Antibody mutations against an HTH merR-type domain-containing protein

The target is an HTH merR-type domain-containing protein from Candidatus Rokubacteria bacterium.

Target sequence: MAHGLTIGQVAKTSGVAAKTIRYYEQIGVLPTPSRAASGYRLYDQPGVERLRFIRRARSLGLPLQQLKTLMGTLNGGPRSALRPRLCALVQGQLDVVKNQIAELELLRQQLERILQRIRTSGARPHGTVCQCLETKNDLAPTAT

Starting antibody Fv, numbered sequentially along each chain: VH: DVQLQESGPSLVKPSQTLSLTCSVTGDVKADDEWSWIRKFPGNRLEYMGYVDYNDDTDYNPSLKSRISITRDTSKNQYYLDLNSVTTEDTATYYCANDEDDYWGQGTLVTVSA VL: DIVLTQSPATLSVTPGNSVSLSCRASQSVDFSLHWYQQKSHESPRLLIKFTTILDSGIPSRFSGSGSGTDFTLSINSVETEDFGMYFCQQSEDTLYTFGGGTKLEIK

The predicted pose of the binder on its target:
């Protein structure tokens, strides 16, 4: 119990700033820390690993409120619930990312069509240049 | 309430060491971090580093070869030493705690011959 | 280092109008973005912590929004005491950094 890490030592080894660690404790993503008789916050190596896990999960876009629920499982909930819940979180984020990729792919195709239109008509516009940004069926195959 | 007051010389010659003291009064948190921040002419703020209650420090890499932040718990004081100063170190220097975000009033230090 | 870019550098406003100040980070700072006010000859004063949380005693006309890399400080119905410098600060990295500031001045 007296052999623990300080918040500064945990910040250095986890890469999470002390201010953020205290914030996570305040909002319940992390449990209230143990304290020494002096009032110092005490942390252990599992606490460092929890912080590294949270940091990585946030970088993947996992929502903080859902991580709060997941961290409750790590702090004493049934271990059989941990894996299905983490899978659901990661699957949800994967679906979001897949949708973003699909939308960017559509945008890429639109930009390619617009660029081709500009190249074939840009030297001699007979209307307004604004019409070059239209994405209707004017990209249908006309040659080759 | 916690109150912080910076003290030290207002003029330092180039190549010397700038030494400042932060005196803290009131109910300090046992495990807080005590920081030094400086504001250059032109309003750029730079975080310099901190010392915690266990004497662990972390310094801005740009200052790491020249900076030392220490404390004396018996006096409730925190110290900044910045070695080998140049005119580019002219700034207003602040101390602050991290948890409750109390800042001192700041002290202007001018580095000139 | 995480670079914070504030815009505009100067914002002129008539009291009673509303304004928005921008802070853009070079990489995600998640929600660990804070806003400070500094008036002439004073130390910085915390306004908003962790993107949206008003510090104790800060008027409700101040609000914060954003996430990741794009953050906004909004002041509804600016008052004469609001003129001064505004800085954003990130605490996502263990090396804290500040934005270059936005000066709010009377039009």
């Amino acid at each position: 119990m007296a052999h623990g890490l300080t918040i500064g030592q945990v910040a250095k080894t986890s890469g999470v700033a002390a201010k953020t660690i205290r914030y996570y404790e305040q909002i319940g993503v992390l449990p209230t820390p143990s304290r020494a008789a002096s009032g110092y916050r005490l942390y252990d190596q599992p606490g460092v690993e929890r912080l590294r896990f949270i940091r990585r999960a946030r970088s993947l876009g996992l929502p903080l409120q859902q991580l709060k629920t997941l961290m409750g499982t790590l702090n004493g909930g049934p271990r059989s619930a941990l894996r299905p819940r983490l899978c659901a979180l990661v699957q949800g984020q994967l679906d979001v990312v897949k949708n973003q990729i699909a939308e960017l792919e559509l945008l890429r195709q639109q930009l390619e069509r617009i660029l081709q239109r500009i190249r074939t008509s840009g030297a001699r516009p007979h209307g307004t240049v604004c019409q070059c940004l239209e994405t209707k069926n004017d990209l249908a195959p006309t040659a080759t | 309430d916690v109150q912080l007051q910076e003290s030290g010389p207002s003029l330092v010659k180039p190549s010397q060491t700038l030494s400042l003291t932060c005196s803290v009064t009131g109910d300090v948190k046992a495990d807080d971090e005590w920081s030094w921040i400086r504001k250059f002419p032109g309003n750029r703020l730079e975080y310099m580093g901190y010392v915690d209650y266990n004497d662990d420090t972390d310094y801005n890499p740009s200052l790491k070869s020249r900076i030392s932040i220490t404390r004396d718990t018996s006096k409730n004081q925190y110290y900044l030493d910045l070695n080998s100063v140049t005119t580019e170190d002219t700034a207003t220097y602040y101390c602050a705690n991290d948890e409750d975000d109390y800042w001192g009033q700041g002290t202007l230090v001018t580095v000139s011959a | 280092d995480i670079v914070l870019t504030q815009s505009p550098a100067t914002l002129s406003v008539t009291p009673g109008n509303s304004v928005s100040l921008s802070c853009r980070a070079s990489q995600s700072v998640d929600f660990s973005l804070h806003w400070y006010q500094q008036k002439s000859h004073e130390s910085p004063r915390l306004l908003i912590k962790f993107t949206t949380i008003l510090d104790s005693g800060i008027p409700s006309r101040f609000s914060g929004s954003g996430s990741g890399t794009d953050f906004t400080l909004s002041i509804n119905s600016v008052e004469t005491e609001d003129f001064g410098m505004y800085f954003c600060q990130q605490s996502e990295d263990t090396l804290y950094t500040f934005g270059g500031g936005t000066k709010l001045e009377i039009k």

All structures and binding outcomes here are computer predictions, judged by a model's interface score rather than measured.

What happens with aspartate in place of light-chain Ser32 (CDR-L1) and leucine in place of light-chain Phe50 (CDR-L2)? Predicted affinity falls, so the starting antibody remains the working design. Position 32 trades a hydrogen bond to target Thr20 for a salt bridge with Arg58. Phenylalanine lay against target Lys19, Thr20 and Tyr23, whereas leucine meets Tyr23 and Tyr24. Uncovering Lys19 and Thr20 may outweigh the new charge pair, though either mutation could be responsible.

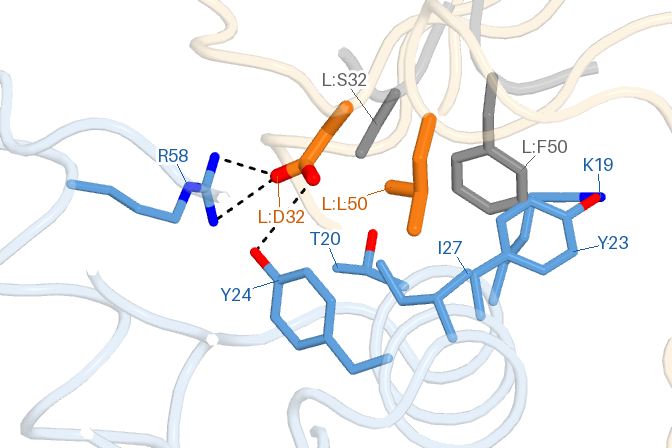
Light-chain Ser32 to aspartate and Phe50 to leucine, with old side chains gray, new ones orange, and target residues, including Lys19, Thr20, Tyr23 and Arg58, blue. The close-ups each come from a single predicted structure, whose polar contacts are dashed; the text follows the consensus of the predictions, so the two can differ.

How does threonine fare in place of light-chain Ser91, in CDR-L3? The candidate is about level with the working design and is not kept. Both residues rest against target Lys19, but the backbone hydrogen bond to target Thr20 disappears.

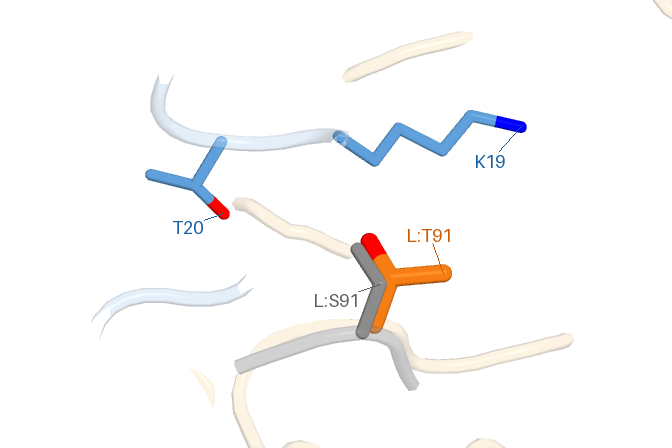
Light-chain Ser91 to threonine, beside target Lys19 and Thr20.

What about serine in place of light-chain Asp93, in the same loop? Predicted affinity holds steady, and aspartate stays. Either residue only grazes target Ala17, so this charge seems to matter little.

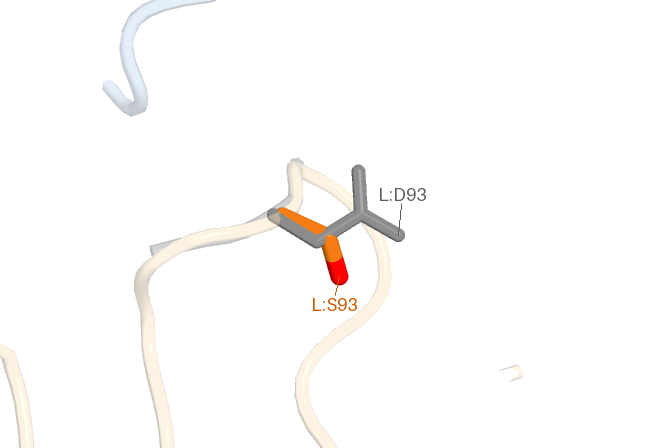
Light-chain Asp93 to serine, with no target residue close enough to draw.

What does threonine do in place of heavy-chain Ala30, in CDR-H1? The score is essentially unchanged, and alanine is retained. Alanine sits against target Tyr40, while the branched threonine only brushes Ser38, Gly39 and Tyr40. A new salt bridge between heavy-chain Asp101 and target Lys19 may compensate.

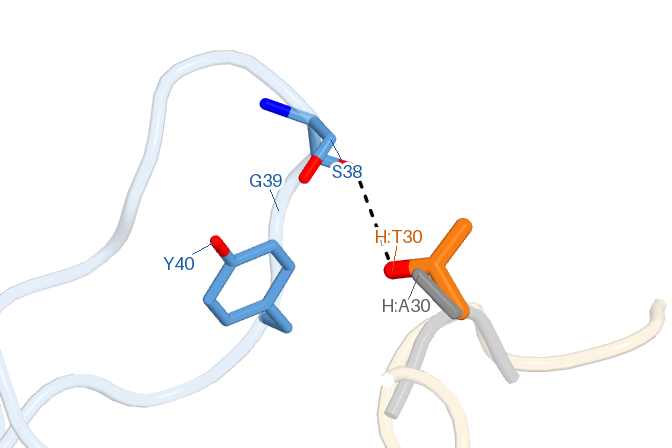
Heavy-chain Ala30 to threonine, near target Ser38, Gly39 and Tyr40.

What follows from glutamate in place of heavy-chain Ala30, with leucine in place of light-chain Asp30 (CDR-L1)? Predicted affinity falls sharply, and both are discarded. Glutamate gives up alanine's packing against target Tyr40. Leucine still touches target Arg58 but, being uncharged, cannot keep the salt bridge. Heavy-chain Asp98 also loses its bonds to target Lys19, although heavy-chain Asp101 pairs with that lysine. The losses probably add up, but neither mutation is tested alone.

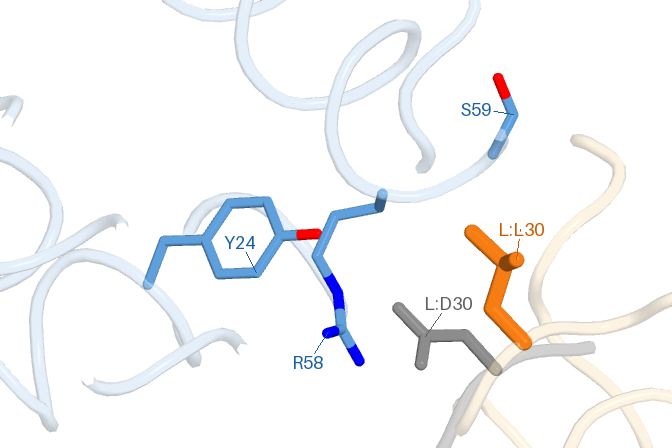
Light-chain Asp30 to leucine, near target Tyr24, Arg58 and Ser59.

How do valine in place of heavy-chain Thr57 (CDR-H2) and tyrosine in place of light-chain Phe31 (CDR-L1) perform? They roughly tie with the working design, which stands. Position 57 loses its backbone hydrogen bond to target Lys12, and tyrosine, like phenylalanine, only skims target Arg58, now brushing Leu64 too. New contacts from heavy-chain Tyr53 to target Thr6 and Ile7 may offset the loss.

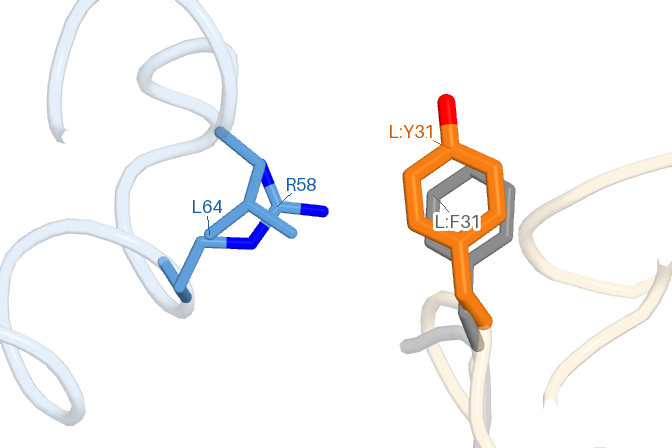
Light-chain Phe31 to tyrosine, near target Arg58 and Leu64.

What comes of glutamine in place of heavy-chain Asp52 and leucine in place of heavy-chain Asp58, both in CDR-H2? Predicted affinity hardly moves, and neither is kept. The longer glutamine turns a glancing contact into a hydrogen bond with the backbone of target Gly8, while position 58 lets go of target Lys12. Heavy-chain Asp98 also loses its salt bridges, so the contacts do not readily explain the tie.

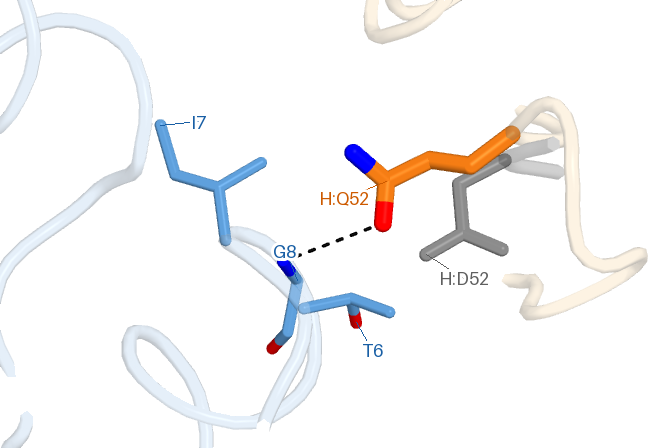
Heavy-chain Asp52 to glutamine, beside target Thr6, Ile7 and Gly8.

And asparagine in place of light-chain Ser91, with serine in place of light-chain Asp93? By the score this candidate is about equivalent, so the working design stays. Asparagine hydrogen-bonds to target Thr20 but gives up serine's packing against Lys19, and position 93 makes no lasting contact. Target Lys19 switches its salt bridge from heavy-chain Asp98 to Asp101, perhaps an even exchange.

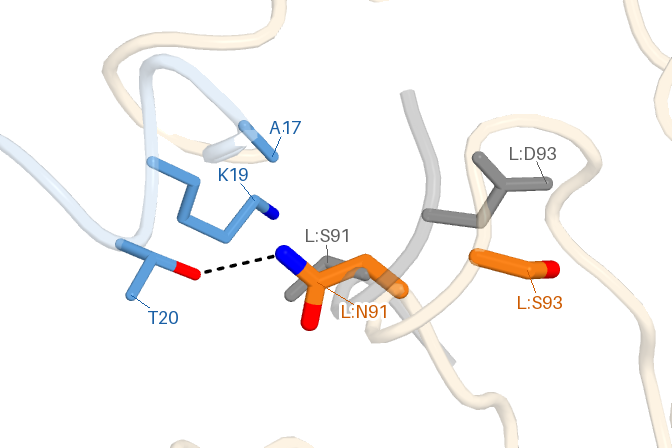
Light-chain Ser91 to asparagine and Asp93 to serine, with target Ala17, Lys19 and Thr20.

What is the effect of tyrosine in place of heavy-chain Asp98, in CDR-H3? The candidate is inferior by the score and is dropped. Aspartate formed salt bridges with target Lys19 and Arg22, plus a backbone hydrogen bond to Lys19. Tyrosine merely leans on the lysine, suggesting that this basic patch prefers negative charge to aromatic bulk here.

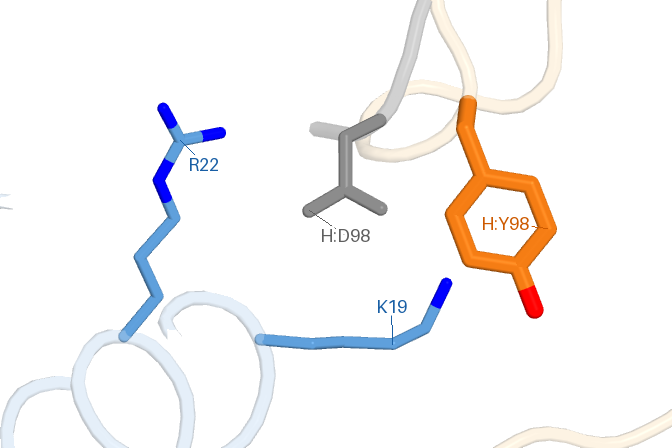
Heavy-chain Asp98 to tyrosine, beside target Lys19 and Arg22.

What happens with glutamine in place of heavy-chain Glu33 (CDR-H1) and tryptophan in place of light-chain Phe50? Predicted affinity rises, and both enter the working design. Position 33 has only faint contact before and after. Tryptophan covers target Lys19, Thr20 and Tyr23, as phenylalanine did, and its larger ring may do so more fully. Heavy-chain Asp101 gains a salt bridge with target Lys19, while light-chain Ser32 loses its hydrogen bond to target Thr20. Neither mutation can be credited alone.

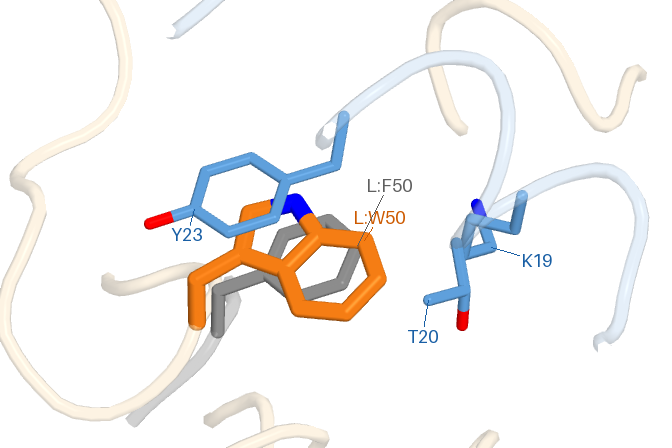
Light-chain Phe50 to tryptophan, beside target Lys19, Thr20 and Tyr23.

How about histidine in place of heavy-chain Asp31 (CDR-H1) and leucine in place of heavy-chain Tyr53 (CDR-H2)? This pair is inferior to the new working design by the score and is set aside. Aspartate touched target Tyr40 and held Arg41 by a salt bridge and a hydrogen bond to its backbone, all of which histidine loses. Leucine keeps tyrosine's contact with target Tyr40 but releases Thr6 and Ile7. The antibody shifts, and heavy-chain Asp32 takes over target Arg41, apparently without making up the difference.

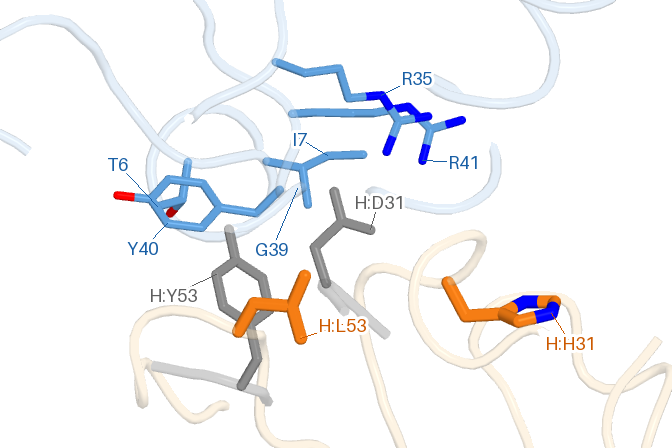
Heavy-chain Asp31 to histidine and Tyr53 to leucine, near target Thr6, Ile7, Tyr40 and Arg41.

What does aspartate in place of light-chain Ser32 do on its own? Predicted affinity falls, so serine stays. Aspartate hydrogen-bonds to target Thr20, which serine now scarcely reaches, but light-chain Ile53 comes away from target Tyr23. That lost packing, or the cost of stripping water from a carboxylate, may outweigh the bond.

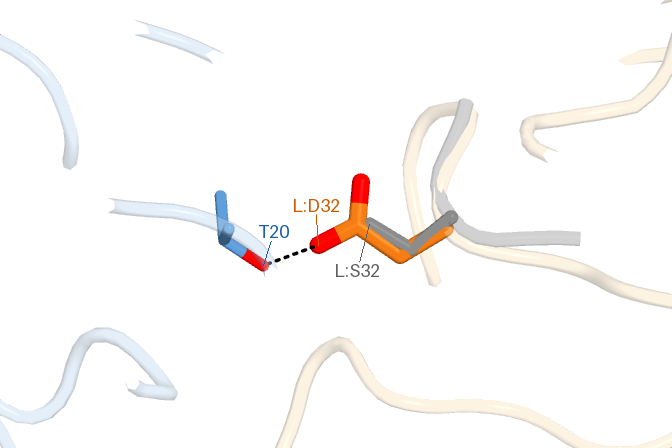
Light-chain Ser32 to aspartate, beside target Thr20.

How does serine fare in place of light-chain Thr94, in CDR-L3? The candidate is superior by the score and becomes the working design. Neither residue keeps in touch with the target, so the contacts do not explain why removing a methyl group helps.

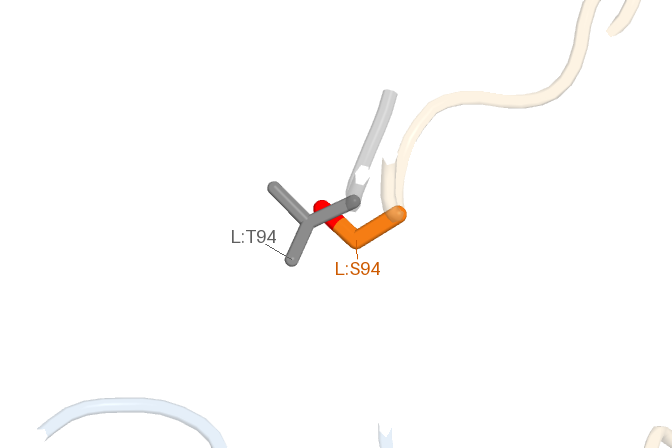
Light-chain Thr94 to serine, with no target residue near enough to show.

What results from tryptophan in place of light-chain Phe31? Predicted affinity falls, and phenylalanine remains. In the current working design it nestles against target Tyr23, Tyr24, Arg58 and Leu64, whereas tryptophan only grazes Arg58. The larger ring probably fits this site poorly. Tyrosine was tolerated earlier, but in a paired mutation and when this position was hardly engaged.

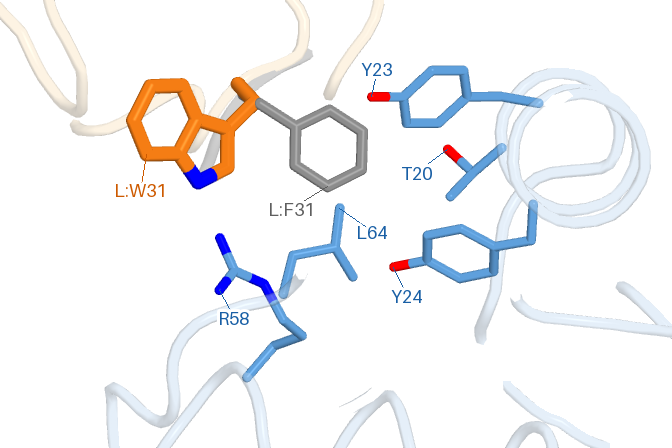
Light-chain Phe31 to tryptophan, near target Tyr23, Tyr24, Arg58 and Leu64.

The best design carries heavy-chain Gln33 and light-chain Trp50 and Ser94. Its predicted affinity is far above the starting antibody's, and its interface is modelled with confidence.

Final sequence: VH: DVQLQESGPSLVKPSQTLSLTCSVTGDVKADDQWSWIRKFPGNRLEYMGYVDYNDDTDYNPSLKSRISITRDTSKNQYYLDLNSVTTEDTATYYCANDEDDYWGQGTLVTVSA VL: DIVLTQSPATLSVTPGNSVSLSCRASQSVDFSLHWYQQKSHESPRLLIKWTTILDSGIPSRFSGSGSGTDFTLSINSVETEDFGMYFCQQSEDSLYTFGGGTKLEIK

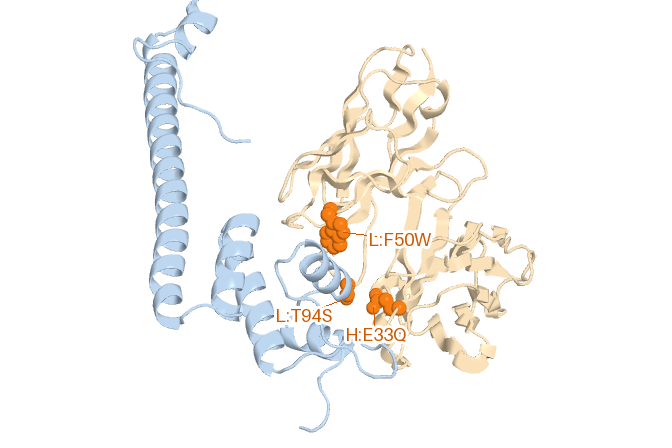
The final complex, with the target pale blue, the antibody pale orange and the mutated side chains as orange spheres.

The predictions favor acidic side chains facing this target's basic residues: heavy-chain Asp31, Asp98, Glu99 and Asp101 around target Lys19, Arg22 and Arg41, and light-chain Asp30 at target Arg58. They also favor well-fitted aromatic rings: heavy-chain Tyr53 against target Thr6, Ile7 and Tyr40, light-chain Phe31 against target Tyr23, Tyr24, Arg58 and Leu64, and light-chain Trp50, tested only with heavy-chain Gln33, across target Lys19, Thr20 and Tyr23. Serine is preferred to threonine at light-chain position 94, for reasons unknown.

They disfavor light-chain Asp32 and Trp31, and heavy-chain Tyr98. On evidence from paired mutations only, they also discourage removing the charge of heavy-chain Asp31 or light-chain Asp30, putting glutamate at heavy-chain position 30, and replacing the ring at heavy-chain position 53 or light-chain position 50 with leucine.